# Minibinder substitutions against twitching motility protein

The target is twitching motility protein from Enterobacteriaceae.

Target sequence: MELEEIVALSVKHNVSDLHLCNASAPRWRRQGRLESAPFTSPEIGKILAQWLNDEQQAQWRANGQVDFALALPGGPRLRASAFAHTRGLSLALRLLPEACPRLMSSAFPPR

Starting binder sequence: SARDAFEGMRFRFDILAEIAALSIEDGNFDAARDYLGDTERLIRNAEAARIFDYKPRYRAPVWRELRRLQRRFRESQ

All structures and binding effects described here are computed, not measured.

## Candidate 1

How does the binder fare with p.Glu18Ile in helix 1 and p.Asp34Thr in helix 2?

Result: Predicted affinity decreases sharply. Ile18 lies against target His19 and Leu34 but lacks the glutamate's salt bridge to target Arg29. Thr34 gives up contact with target Thr86 and a salt bridge to target Arg87. Either substitution could be responsible.

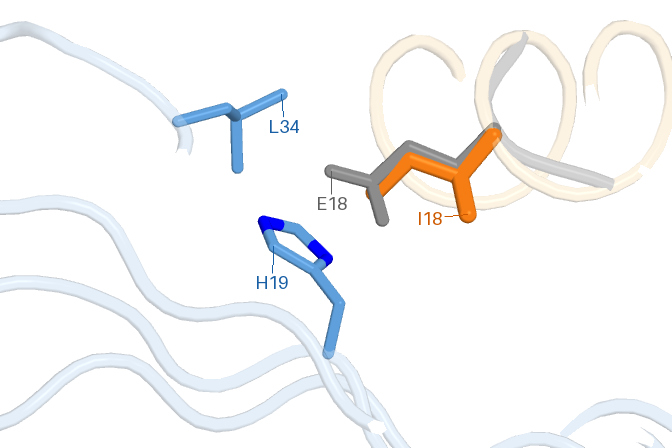
Binder p.Glu18Ile near target His19 and Leu34 (blue), with the old side chain gray, the new orange, and the old binder overlaid on the new pose. Here and below, any dashes link polar atoms that lie close in one sampled model; the description keeps to bonds found in a majority of the models.

## Candidate 2

What follows from pairing p.Tyr35Ser with p.Asp38Thr in helix 2?

Result: The pair is far inferior by the score. In the parent sequence, Tyr35 rests on target Arg87 and Asp38 hydrogen-bonds to target Thr86. The candidate cannot be placed reliably, so its contacts are unknown.

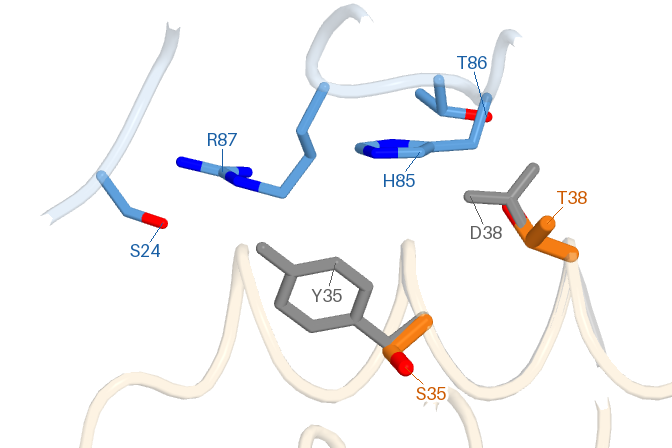
Binder p.Tyr35Ser and p.Asp38Thr, overlaid on the earlier pose near target His85, Thr86 and Arg87.

## Candidate 3

What does an aromatic ring do in helix 1, as p.Glu18Tyr?

Result: It is expected to reduce affinity. Tyrosine keeps contact with target Leu34 and meets target Arg27, while the salt bridge to target Arg29 disappears. A bulky ring may suit this partly charged patch poorly.

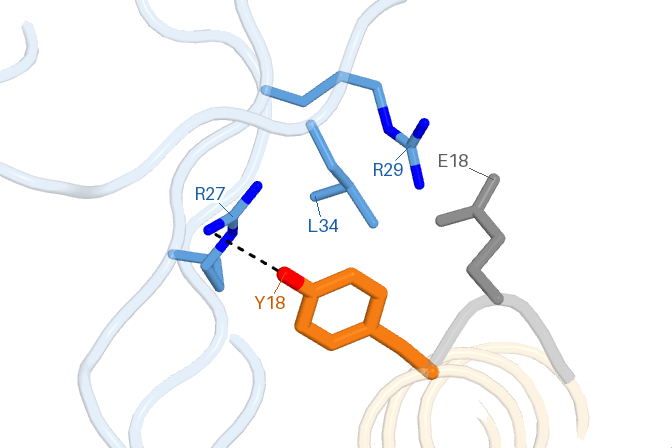
Binder p.Glu18Tyr with target Arg27, Arg29 and Leu34.

## Candidate 4

How does p.Arg12Phe in helix 1 compare with the parent sequence?

Result: Predicted affinity decreases greatly. Arg12 forms a salt bridge with target Asp67, hydrogen-bonds to target Ser81 and lies against target Gln65 and Phe83. Phenylalanine can supply neither polar interaction, a plausible cause, although its binding position is uncertain.

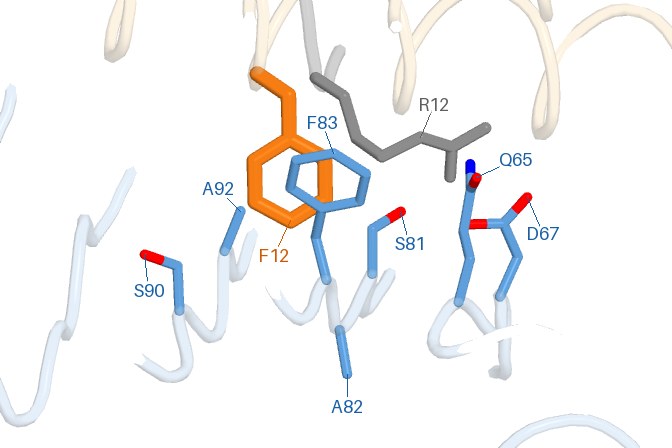
Binder p.Arg12Phe with target Gln65, Asp67, Ser81 and Phe83.

## Candidate 5

What happens when p.Asp38Asn turns an acid into an amide?

Result: The candidate is inferior by the score. Asn38 retains the contacts with target His85 and Thr86, hydrogen bonds included, though binder Asp34 loses touch with Thr86. These contacts explain little; the negative charge may matter near target Arg87.

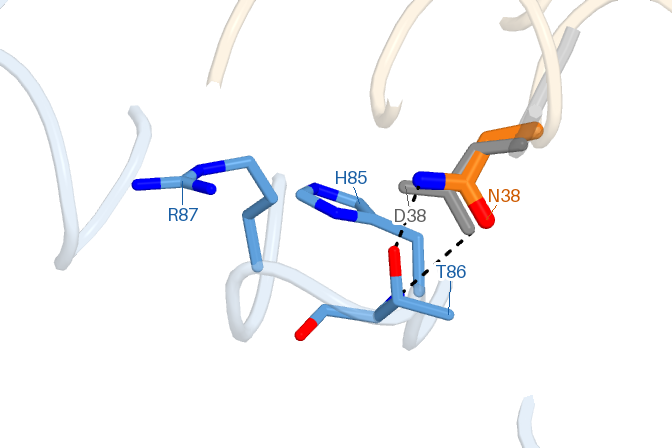
Binder p.Asp38Asn with target His85, Thr86 and Arg87.

## Candidate 6

What is the effect of p.Tyr35Lys in helix 2?

Result: Predicted affinity decreases. The binder sits differently, and Lys35 only grazes target Gln65, whereas tyrosine rests on target Arg87. Losing the ring or bringing two positive charges together could account for this.

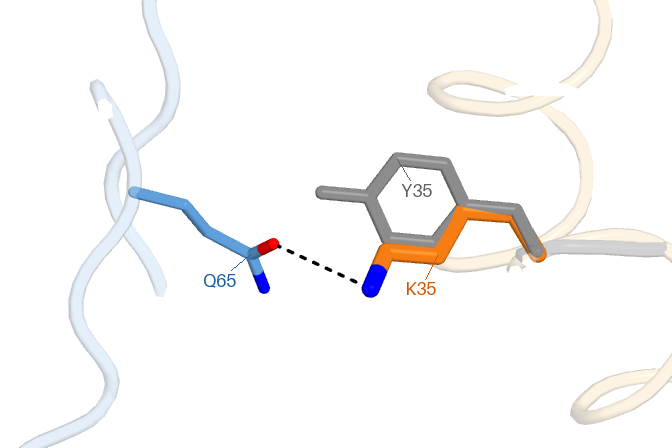
Binder p.Tyr35Lys near target Gln65, with the old binder overlaid on the new pose.

## Candidate 7

What does p.Gly8Ser do in helix 1?

Result: Predicted affinity increases, and this becomes the parent sequence. Glycine scarcely reaches target Asp67 and Ser81, whereas serine hydrogen-bonds to Asp67. Binder Glu7 gains a salt bridge to target Arg79, while binder Arg12 loses its bridge to Asp67. A small hydroxyl side chain seems to fit this polar strand surface, and replacing glycine may also steady the helix.

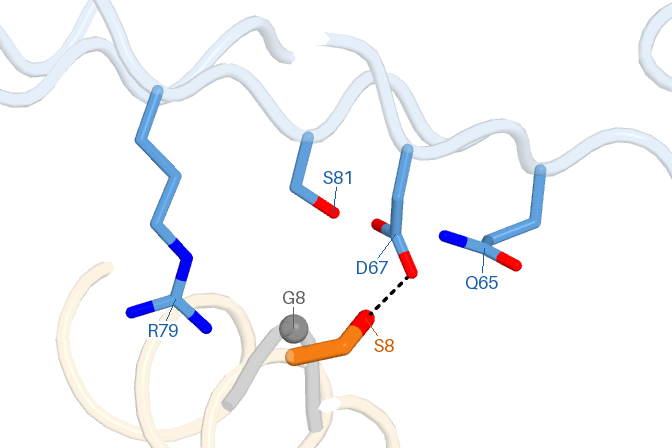
Binder p.Gly8Ser with target Gln65, Asp67, Arg79 and Ser81.

## Candidate 8

With binder Ser8 in place, how does p.Asp38Asn fare?

Result: It is expected to reduce affinity substantially. The binder shifts, and Asn38 meets target Phe83 instead of hydrogen-bonding to target Thr86. Binder Arg12 regains its salt bridge as binder Glu7 loses its own. Both backgrounds suggest a preference for the carboxylate.

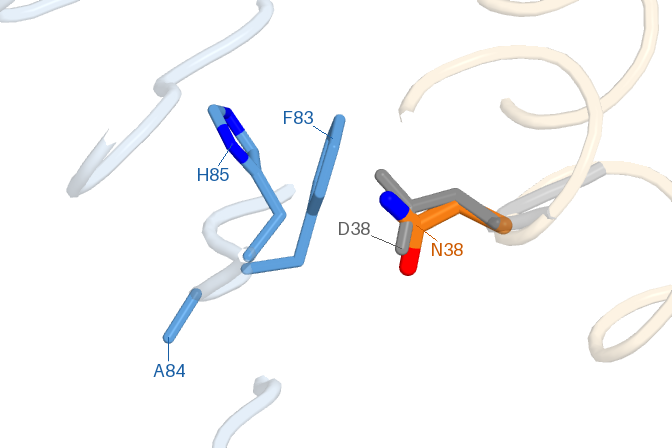
Binder p.Asp38Asn near target Phe83, Ala84 and His85, with the old binder overlaid on the new pose.

## Candidate 9

What comes of p.Asp34Ile in helix 2?

Result: By the score, it is far inferior. Asp34 touches target Thr86 and pairs with the charge of target Arg87. No dependable binding arrangement emerges for isoleucine, whose inability to form that salt bridge is a likely cause.

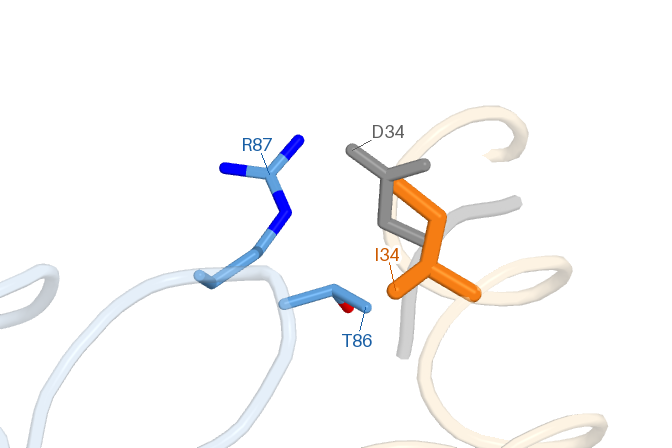
Binder p.Asp34Ile with target Thr86 and Arg87.

## Candidate 10

How does adding a hydroxyl through p.Ala31Ser in helix 2 affect the binder?

Result: Predicted affinity decreases steeply. Alanine's packing against target Arg87 gives way to a hydrogen bond, and binder Glu7 loses its salt bridge to target Arg79. The contacts do not readily explain so large an effect.

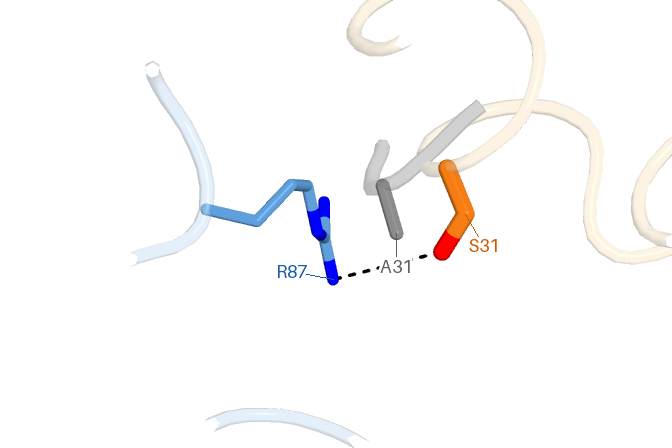
Binder p.Ala31Ser with target Arg87.

## Candidate 11

What does p.Arg41Gln do farther along helix 2?

Result: Predicted affinity is essentially unchanged, and the parent sequence stays. Arg41 only brushes target Thr86, and Gln41 has no consistent partner, suggesting that this position contributes little.

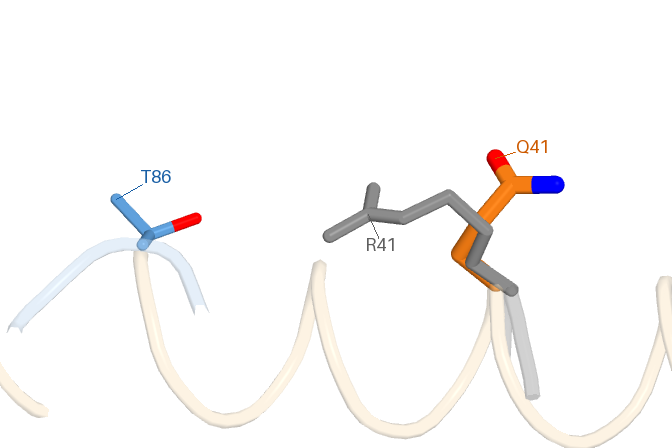
Binder p.Arg41Gln with target Thr86.

## Candidate 12

What happens when p.Glu7Gln and p.Glu18Ser are combined in helix 1?

Result: The pair is superior by the score, and both are carried forward. Glu7's salt bridge to target Arg79 is lost, as are the bonds Glu18 makes in the parent sequence: a salt bridge to target Arg27 and a hydrogen bond to target His19. Both replacements make only glancing contact, while binder Ser8 gains a hydrogen bond to target Ser81. The contacts do not clearly explain the gain, and neither substitution can be credited alone.

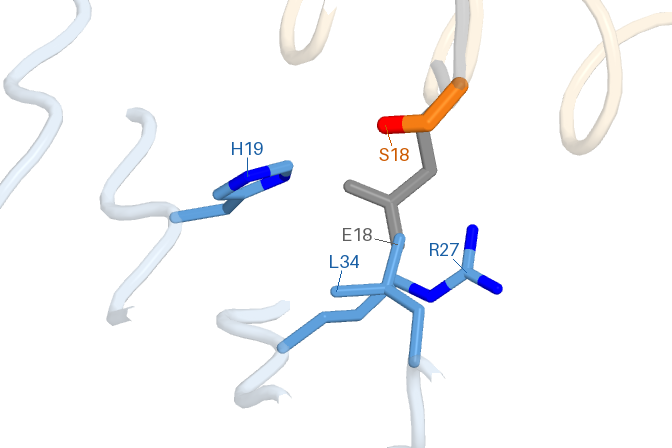
Binder p.Glu18Ser with target His19, Arg27 and Leu34.

## Candidate 13

How do p.Ala31Glu and p.Asp38Leu fare together?

Result: They are expected to reduce affinity greatly. The binder shifts, with position 31 leaving target Arg87 for a salt bridge to target Arg27. Leu38 still touches target His85 but lacks the hydrogen bonds to target Thr86. Loosening the hold on this loop may outweigh the new bridge.

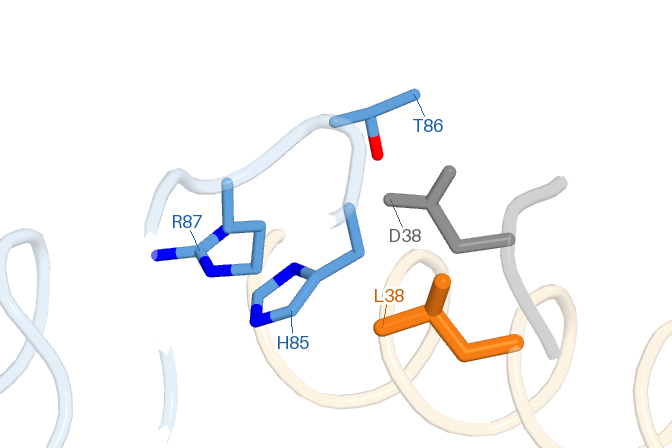
Binder p.Asp38Leu with target His85, Thr86 and Arg87.

## Candidate 14

What does a negative charge do when introduced by p.Tyr35Glu?

Result: Predicted affinity decreases sharply. In the parent sequence, Tyr35 lies against target His85 and Arg87. Glutamate touches only Arg87, without forming a salt bridge, so a broad ring seems more useful here than an opposite charge.

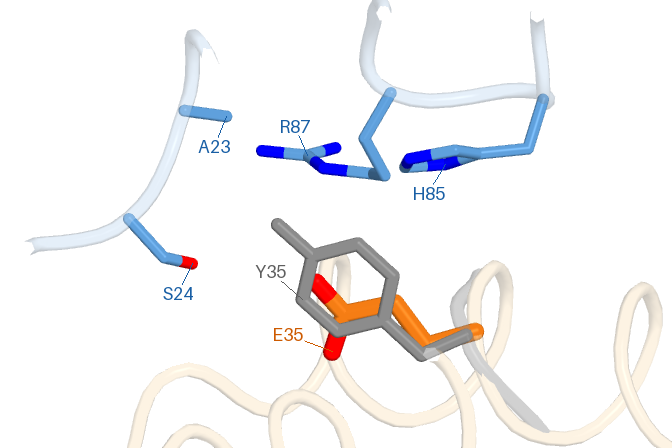
Binder p.Tyr35Glu with target Ala23, Ser24, His85 and Arg87.

## Candidate 15

What follows from p.Ser18Leu in helix 1 with p.Ala31Asp in helix 2?

Result: This candidate is far inferior by the score. Ser18 skims target His19, Arg27 and Leu34, and Ala31 sits against target Arg87. Larger side chains may crowd either site, but the modelled placement is too uncertain to tell.

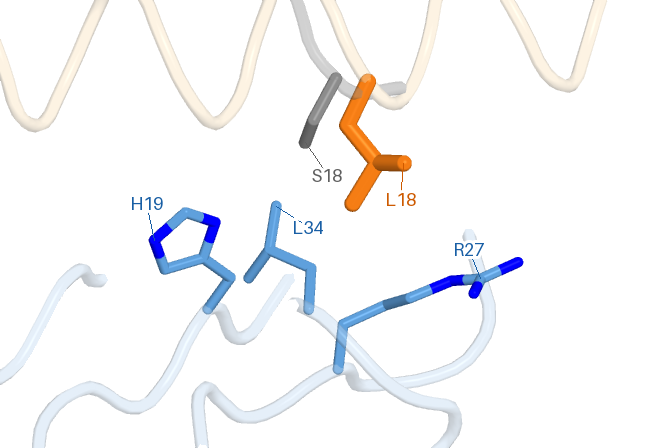
Binder p.Ser18Leu with target His19, Arg27 and Leu34.

## Candidate 16

What happens when p.Tyr35Phe removes the ring's hydroxyl?

Result: Predicted affinity decreases. Phenylalanine preserves the packing against target His85 and Arg87, so the contacts leave the result unexplained. The hydroxyl may simply suit these polar surroundings.

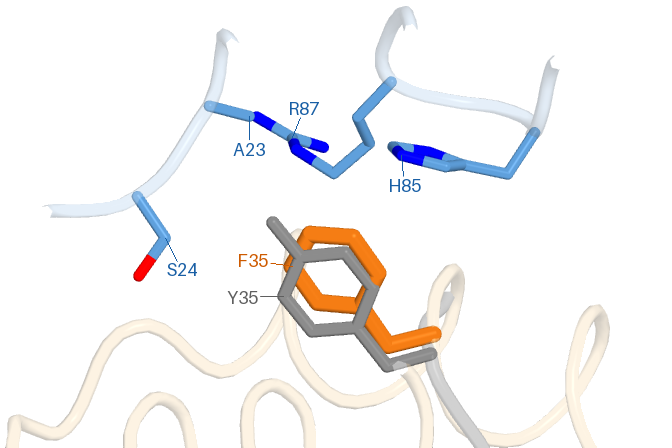
Binder p.Tyr35Phe with target Ala23, Ser24, His85 and Arg87.

## Candidate 17

How does p.Phe11Met in helix 1 compare with the parent sequence?

Result: It is expected to enhance affinity and is kept. Methionine retains contact with target Arg79, Ala92 and Arg94, leaves target Ser81 and reaches target Ala80 and Leu93. Its flexible chain may follow these strands more closely than a rigid ring, even though binder Ser8 loses a hydrogen bond to target Gln65.

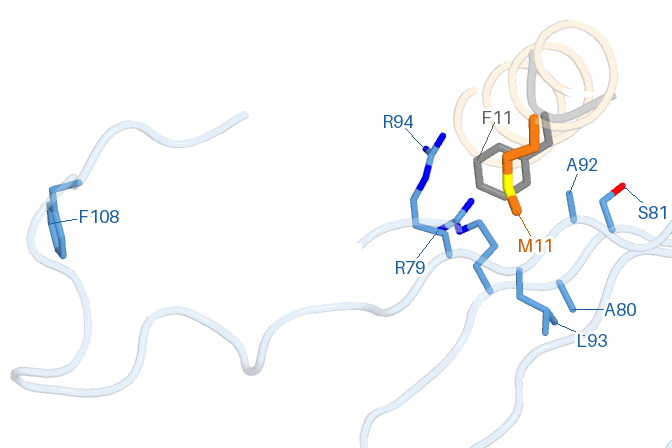
Binder p.Phe11Met with target Arg79, Ala80, Ser81, Ala92, Leu93 and Arg94.

## Candidate 18

What is the effect of p.Leu16Ala in helix 1?

Result: Predicted affinity decreases greatly. Leucine spans target Phe83 and His85, whereas alanine reaches only Phe83, and binder Leu22 parts from target Arg27. Binder Arg12 regains polar bonds to target Asp67 and Ser81, which apparently cannot offset the lost packing.

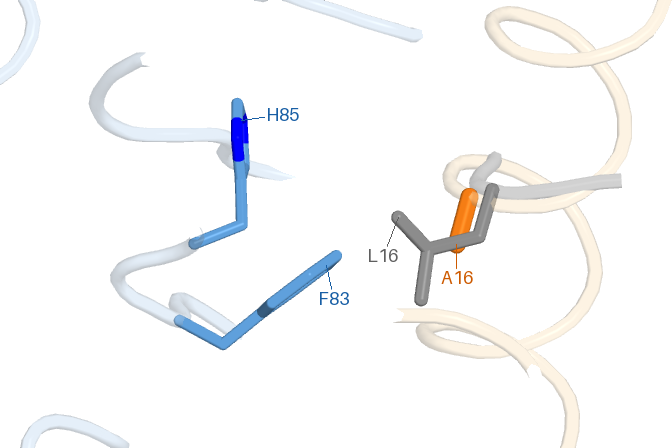
Binder p.Leu16Ala with target Phe83 and His85.

## What the predictions favor

Candidate 17 is the best overall and is far superior to the start by the score. It carries p.Glu7Gln, p.Gly8Ser, p.Phe11Met and p.Glu18Ser, and its interface is modelled with confidence.

Final binder sequence: SARDAFQSMRMRFDILASIAALSIEDGNFDAARDYLGDTERLIRNAEAARIFDYKPRYRAPVWRELRRLQRRFRESQ

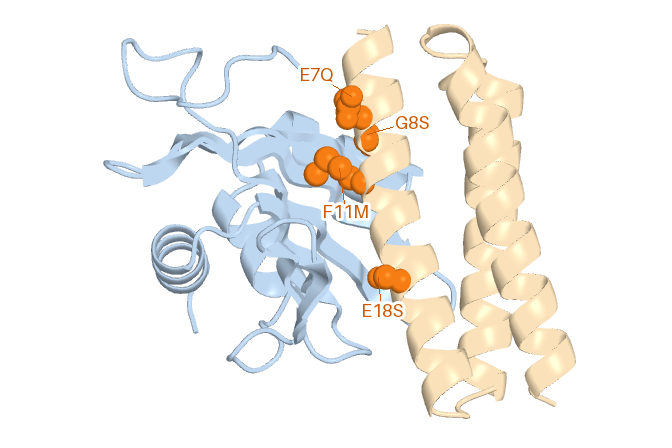
The final complex, with the target pale blue, the binder pale orange and side chains that differ from the start as orange spheres.

Along binder helix 1, the predictions favor close packing on the target's strands: flexible Met11 by target Ala92, Ile15 against target His19 and Phe83, and Leu16 across target Phe83 and His85. Small, polar Ser8 bonds to target Asp67 and Ser81, and Arg12 is preferred to phenylalanine beside target Gln65. Neutral Gln7 and Ser18 are favored as a pair.

On binder helix 2, they favor holding target His85, Thr86 and Arg87 with small Ala31, acidic Asp34 and Asp38, and Tyr35 with both its ring and its hydroxyl.

Binder changes to avoid, according to the predictions, are bulky hydrophobic residues at position 18, polar replacements for Ala31, shortening Leu16, replacing Tyr35, and removing the charge of Arg12, Asp34 or Asp38.